Scientist: The target is segregation and condensation protein B from Anaerococcus.

Target sequence: MDKDYLKGLIEEILYIWAEPIDIDDLSSIIYDYNKTEIKKALFELIEERNNRESGLIIRDFTGSYQFTTRKCHDKYFEKVIKKTEKKLGTSTLETLSIIAYKQPITRAEIDKIRGVNSQSTIDSLMDKGLIEENGRLDKIGKPIIYITSKYFLQYFNISSLDELPEISFDEEADLNED

Starting minibinder: MSLKDEFKKEFLSEEFRKELLKEAEKRGVKIEDLEEIAEIFVIIYFGRKLLAPGKSNKDIAKAIIDFILKQ

The two are predicted to dock like this:
Amino acid sequence: MDKDYLKGLIEEILYIWAEPIDIDDLSSIIYDYNKTEIKKALFELIEERNNRESGLIIRDFTGSYQFTTRKCHDKYFEKVIKKTEKKLGTSTLETLSIIAYKQPITRAEIDKIRGVNSQSTIDSLMDKGLIEENGRLDKIGKPIIYITSKYFLQYFNISSLDELPEISFDEEADLNED
Amino acid sequence: MSLKDEFKKEFLSEEFRKELLKEAEKRGVKIEDLEEIAEIFVIIYFGRKLLAPGKSNKDIAKAIIDFILKQ
């Protein structure tokens, strides 16, 4: 009934949950209010936060909601972010490196190089915007082709993929001398 | 511990780190230049490790230092 009370409760849940949460989960937790009331209070809260010049905002991740910082303040958080940001895992970096050097490439080709299934690492890289789909091969199964995105260049602070040291793929024929 | 040291600990072997610092010293590459491009080192390292598996840590370290000197 009191919208300020409900907005406060939503804020506390968003803070504790610390990951994106959807309306269904909010409704499960706040069982005293109907879904329509919760949705209305949430959207009013989002609007109120977005009208401020600073402080946390509530970001919409395709129907799930989370407190986030404002991008315009990232310069203040650089050292903090580096300490708390979860780095890409080894498996994800392996997949990314293969794509960076061998693009355009399919999941099956990545799997062959890695010797393990790469679907989860590809999904992670897609979610982070570091790779993108670039069509499908005209073969049975129409497998997706992956390439690095423009954001990849920004993330790694390089001007183009040509900056990467070249790898001679004929080197495997020469490795028997080692 | 600096960001460079944590990065090396997490993604690069201690053996490779030693080779990289040796090559950097030999060719006059400063530690702060290594820190500036630390994330791209991982791409170069894994790319060469996975796609050219016979390459030694020396060869990979040389490729990274060559990359820095190209900048």

Colleague: All structures and binding outcomes here are computed rather than measured.

Scientist: What is the expected effect on binding of giving the binder arginine in place of Glu39, tyrosine in place of Ile43, valine in place of Ile44 and arginine in place of Lys55?

Colleague: Binding is expected to fall sharply, and no reliable pose emerges. In the starting design, Ile43 nestles among the target's Leu96, Ser97, Phe152 and Phe156. Tyrosine may be too bulky there, though the other mutations could share the blame.

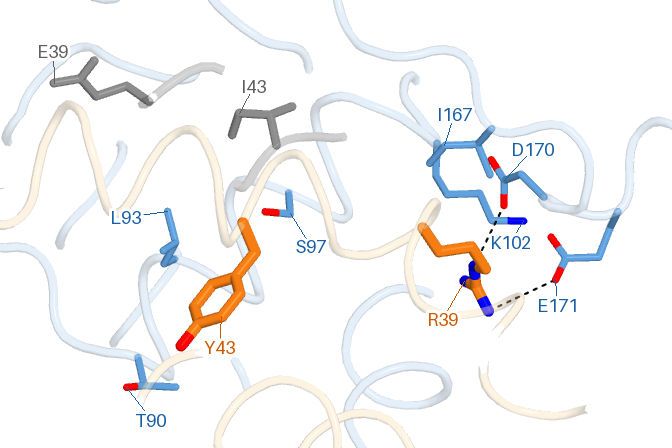
Tyrosine in place of Ile43 and arginine in place of Glu39, with old side chains gray, new ones orange and target residues, including Leu93 and Ser97, blue. Only one of the repeated predictions is pictured each time, with dashes for its possible hydrogen bonds; a bond that most other predictions lack is treated as absent in the text.

Scientist: Would valine in place of both Ile40 and Ile43, glutamine in place of Leu50 and arginine in place of Lys55 be worth keeping?

Colleague: No, predicted binding declines. Val40 no longer reaches the target's Ile158 and Leu164, and Val43 loses Leu96 and Phe152. Gln50 gains a hydrogen bond to the backbone of the target's Glu94, apparently too little to offset the thinner hydrophobic packing.

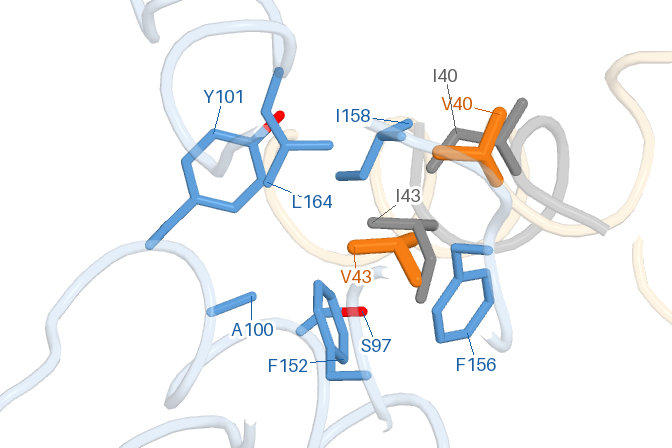
Valine in place of Ile43 and Ile40, with the target's Phe152, Phe156, Ile158 and Leu164.

Scientist: Is the variant with threonine in place of Ile44 and isoleucine in place of Leu50 an improvement over the running best?

Colleague: No, it's a predicted step backward, with no dependable pose. Ile44 ordinarily rests on the target's Pro165, and Leu50 on Glu94 and Ile98. Threonine adds polarity and isoleucine branches nearer the backbone, so either might spoil the fit.

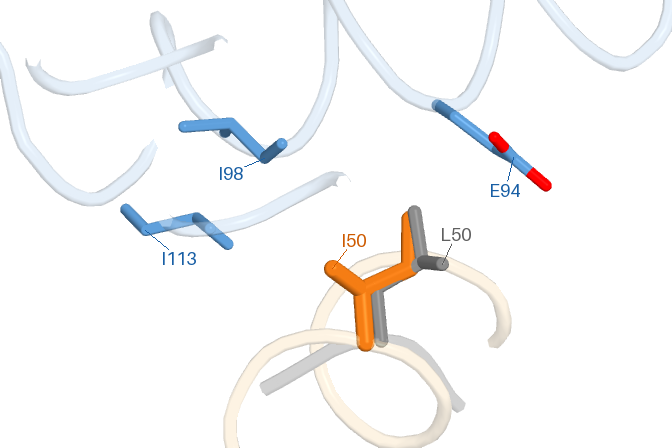
Isoleucine in place of Leu50, with the target's Glu94, Ile98 and Ile113.

Scientist: Do lysine in place of Glu10 and aspartate in place of Leu51 weaken or strengthen the association?

Colleague: They weaken it greatly in the prediction, leaving the pose uncertain. Glu10 lies against the target's Lys87, while Leu51 fills a largely hydrophobic pocket formed by Tyr101, Lys102, Ile113, Ile167 and Phe169. Burying a charge is costly, which makes aspartate the likelier cause.

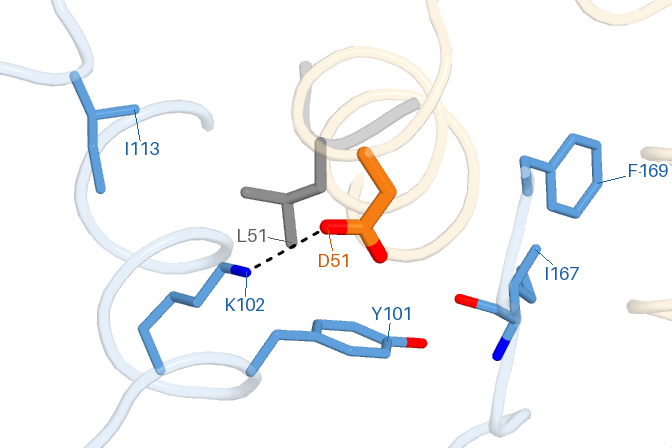
Aspartate in place of Leu51, with the target's Tyr101, Ile113, Ile167 and Phe169.

Scientist: Does the variant with tyrosine in place of Gly47 and alanine in place of Lys55 show enhanced affinity?

Colleague: No, predicted affinity is greatly diminished, and the binder finds no convincing placement. Lys55 has no lasting contact to lose, but Gly47 skims the target's Ser97, Tyr101 and Ile167. There is probably no room for a ring where the helix passes so close.

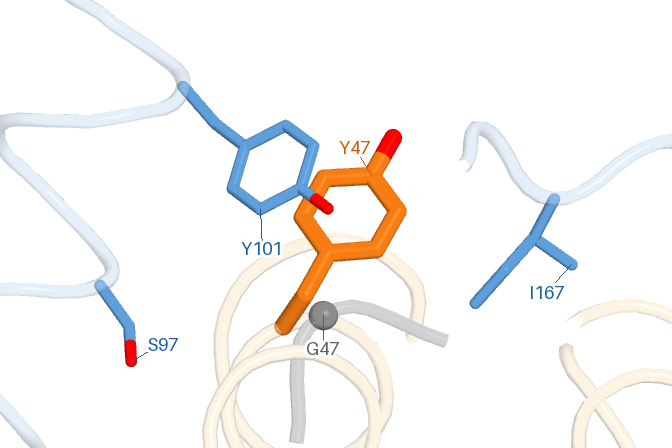
Tyrosine in place of Gly47, with the target's Ser97, Tyr101 and Ile167.

Scientist: What should we expect from leucine in place of Ile43 and tyrosine in place of Phe46?

Colleague: Essentially no effect on predicted binding, so the starting design remains the running best. Leu43 keeps isoleucine's partners and the backbone hydrogen bond to the target's Ser97. Tyr46 covers the target's Thr90, Leu93 and Glu94 as phenylalanine does, though the binder's Ile40 slips off Ile158. Similar size and character seem tolerated at both positions.

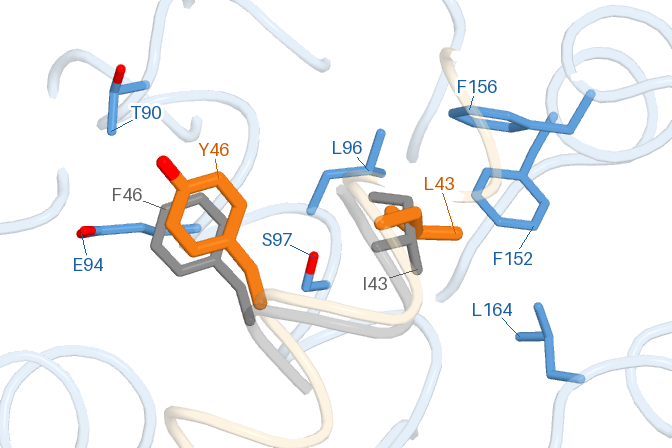
Leucine in place of Ile43 and tyrosine in place of Phe46, with the target's Thr90, Glu94, Leu96 and Phe156.

Scientist: Is it worth adopting glutamine in place of Phe7, tyrosine in place of both Gly47 and Ala52, and lysine in place of Phe67?

Colleague: No, modelled binding drops steeply, without a trustworthy pose. Phe7 and Ala52 only graze the target, but Phe67 leans on its Glu163 and Pro165. Losing that ring may hurt, and Tyr47 may again cause crowding.

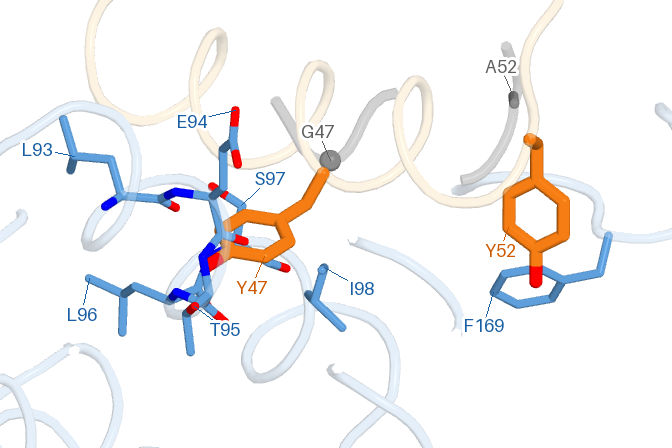
Tyrosine in place of Gly47 and Ala52, with the variant laid onto the earlier design's pose beside the target's Ser97, Ile98 and Phe169.

Scientist: Does the variant with leucine in place of Phe41 and phenylalanine in place of Arg48 improve on the running best?

Colleague: Yes, it's a large predicted improvement and becomes the running best. Arg48 hydrogen-bonds to the backbone of the target's Glu166 and touches Ile167. Phe48 gives up that bond but lies across Pro165 and Ile167, a nonpolar surface that plausibly suits a ring. Position 41 has no steady target contact either way, but the pose shifts, so Leu41 may contribute indirectly.

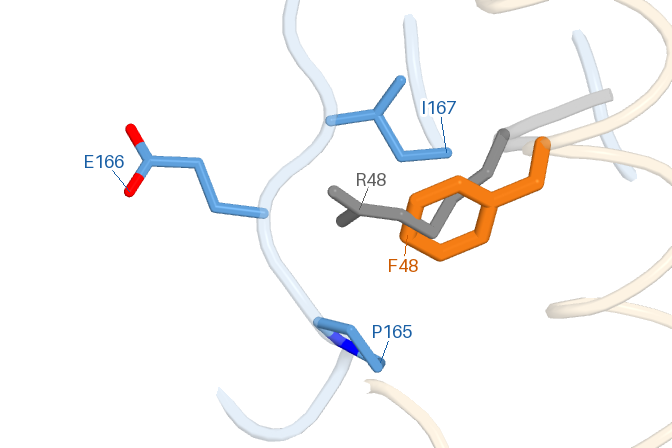
Phenylalanine in place of Arg48, with the target's Pro165, Glu166 and Ile167.

Scientist: Is the association weaker or stronger with lysine in place of both Glu36 and Ile40, leucine in place of Phe46 and isoleucine in place of Lys55?

Colleague: Much weaker, by prediction. Lys40 keeps the target's Phe156 but loses Ile158 and Leu164, suggesting that this hydrophobic patch disfavors a charge. Leu46 retains its partners, while positions 36 and 55 lose only glancing contacts. The pose also moves, and a new hydrogen bond from Glu39 to the target's Tyr155 doesn't appear to compensate.

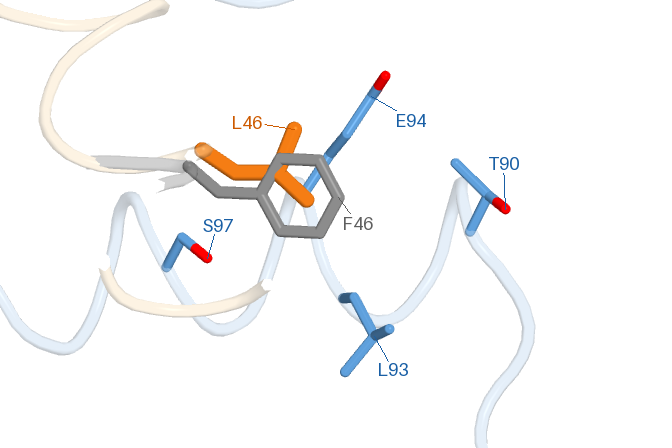
Leucine in place of Phe46, with the target's Thr90, Leu93, Glu94 and Ser97.

Scientist: Is affinity enhanced by glutamine in place of Glu39, alanine in place of Gly47, histidine in place of Phe48 and asparagine in place of Leu50?

Colleague: No, computed affinity is diminished. His48 loses the target's Pro165, and Asn50 loses Glu94. Gln39 adds contact with Tyr155, and Ala47 meets Tyr101 and forms a backbone hydrogen bond to Ser97, while the binder's Ile43 loses its own. The more polar side chains at 48 and 50 may be the main cost.

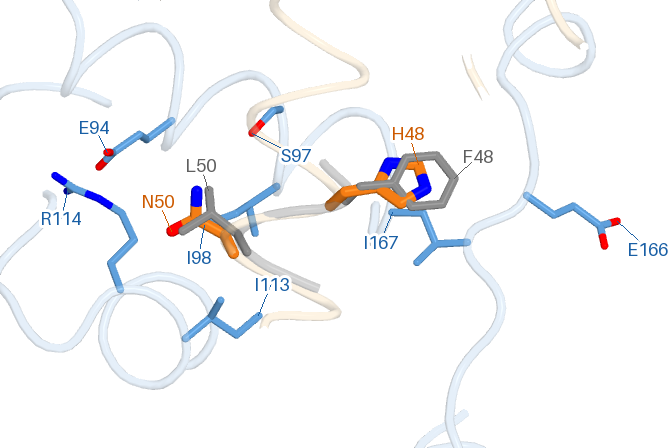
Asparagine in place of Leu50 and histidine in place of Phe48, with the target's Glu94, Ile98 and Ile167.

Scientist: How should lysine in place of Leu50 and leucine in place of Ala52 affect binding?

Colleague: They are expected to diminish it. Lys50 keeps the contacts with the target's Glu94 and Ile98 and adds a salt bridge to Glu94, while Leu52 settles against Ile167. The contacts alone don't explain the decline, though an exposed salt bridge often gains little over the interactions with water that it replaces.

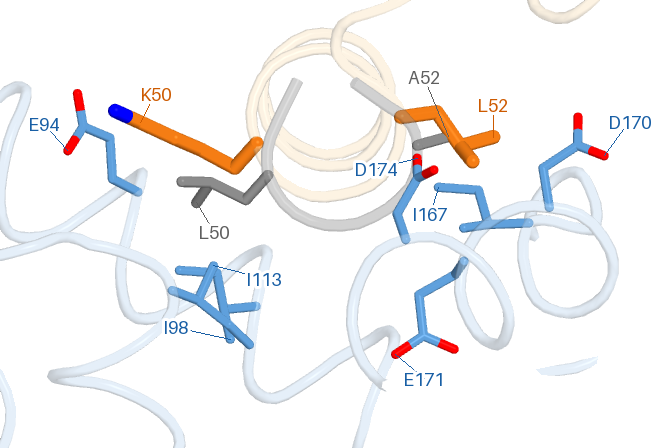
Lysine in place of Leu50 and leucine in place of Ala52, with the target's Glu94, Ile98 and Ile167.

Scientist: Would you keep leucine in place of both Ile40 and Gly47, alanine in place of Phe46 and glutamate in place of Ala52?

Colleague: No, predicted binding declines severely, and no credible pose remains. Alanine removes the ring that covers the target's Leu93 and Glu94, and Leu47 puts bulk into the tight spot by Ser97. Either could be responsible, so this says little about Leu40 or Glu52.

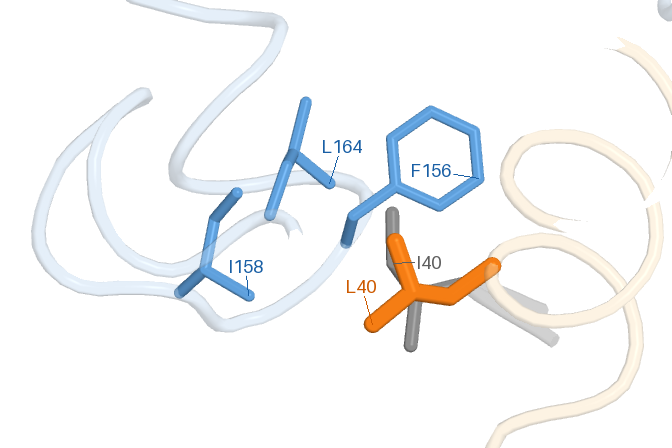
Leucine in place of Ile40, with the target's Phe156, Ile158 and Leu164.

Scientist: Is the variant with aspartate in place of Lys4, lysine in place of Glu10, methionine in place of Ala24 and isoleucine in place of Ala38 an improvement?

Colleague: Yes, a predicted improvement, and it becomes the running best. Lys10 just brushes the target's Thr90 and the others make no steady contact, so the interface offers no clear explanation. The binder's own fold may benefit. Lysine being tolerated here also points toward Asp51 as the trouble in their earlier pairing.

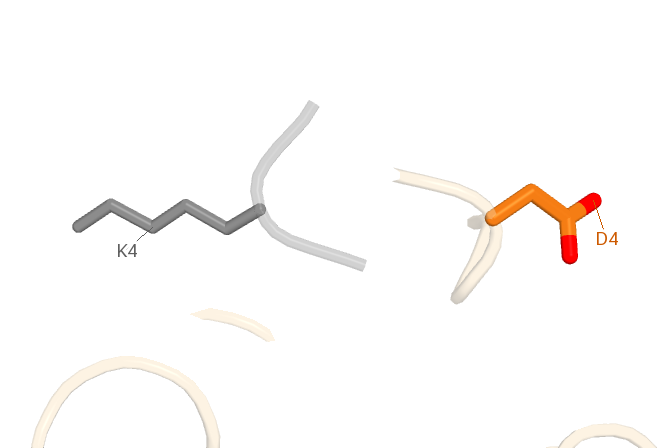
Aspartate in place of Lys4, with the old binder laid onto the new pose and no target residue close enough to draw.

Scientist: Do phenylalanine in place of Lys10, valine in place of both Phe11 and Ile40, and alanine in place of Phe48 strengthen or weaken the association?

Colleague: They weaken it substantially in the model, and the pose shifts. Phe10 picks up the target's Leu93 as Val11 loses it. Val40 again falls short of Ile158 and Leu164, and Ala48 trades Pro165 and Ile167 for Phe169. Shrinking these hydrophobic side chains probably outweighs the new hydrogen bonds from the binder's Glu39.

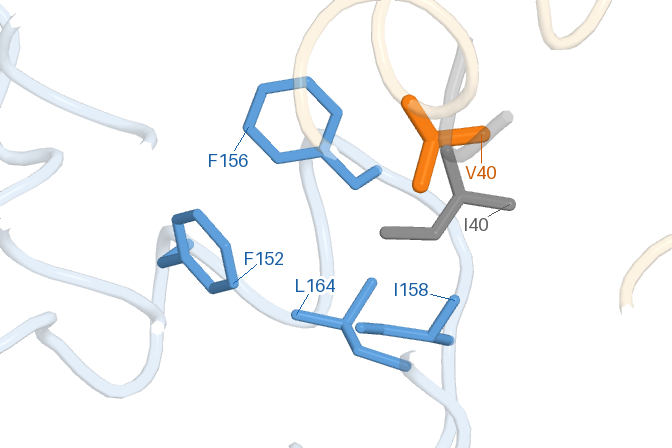
Valine in place of Ile40, with the target's Phe152, Phe156, Ile158 and Leu164.

Scientist: Does the variant with phenylalanine in place of Glu39 and threonine in place of Ile43 have higher affinity than the running best?

Colleague: No, its predicted affinity is far lower. Phe39 removes a negative charge near the target's Glu85 and contacts Lys86 and Phe156, which looks helpful. But Thr43, though still bonded through its backbone to Ser97, loses Leu96 and Phe156. A small polar residue probably leaves that site underfilled.

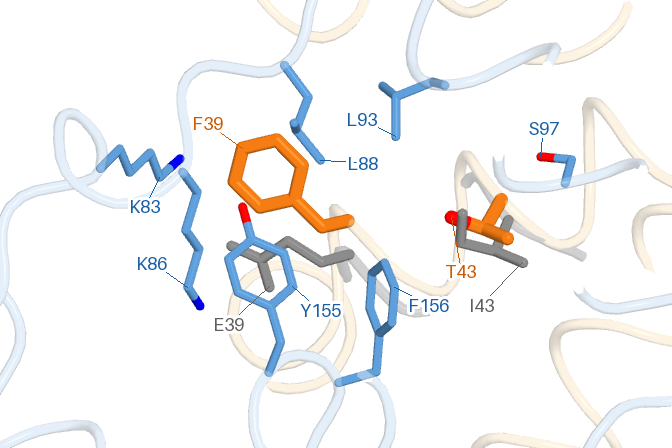
Threonine in place of Ile43 and phenylalanine in place of Glu39, with the target's Lys86, Ser97 and Phe156.

Scientist: Which design is best overall?

Colleague: The one carrying Asp4, Lys10, Met24, Ile38, Leu41 and Phe48. It is predicted to bind far better than the start, with a confidently modelled interface.

Final sequence: MSLDDEFKKKFLSEEFRKELLKEMEKRGVKIEDLEEIIEILVIIYFGFKLLAPGKSNKDIAKAIIDFILKQ

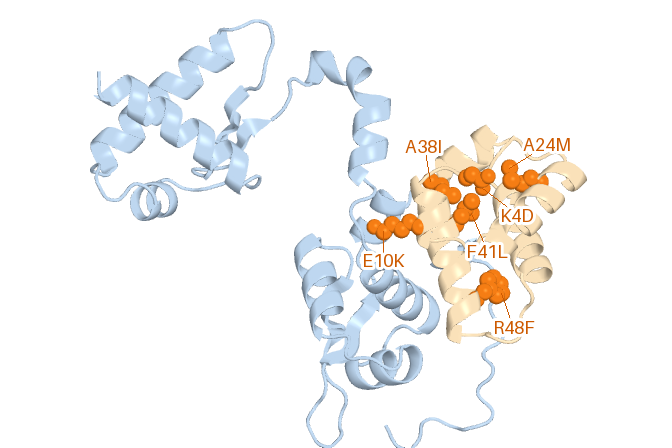
The final complex, with the target pale blue, the binder pale orange and side chains that differ from the start as orange spheres.

Scientist: What does this target want from a binder?

Colleague: The predictions favor a hydrophobic face on the binder's third helix. Ile40 covers the target's Phe156, Ile158 and Leu164, and isoleucine or leucine at 43 sits by Leu96, Ser97 and Phe156. Phenylalanine or tyrosine at 46 meets Leu93 and Glu94, Leu50 meets Glu94 and Ile98, and Leu51 fills the pocket around Tyr101. Ile44 and Phe48 lie along the target's loop from Leu164 to Ile167, with Phe11 and Phe67 supporting from other helices.

They disfavor bulk at 47, and smaller, polar or charged replacements at 40, 43, 48, 50 and 51, even when a variant gains a hydrogen bond or salt bridge. Because the mutations come in groups, these preferences are inferred from patterns across variants.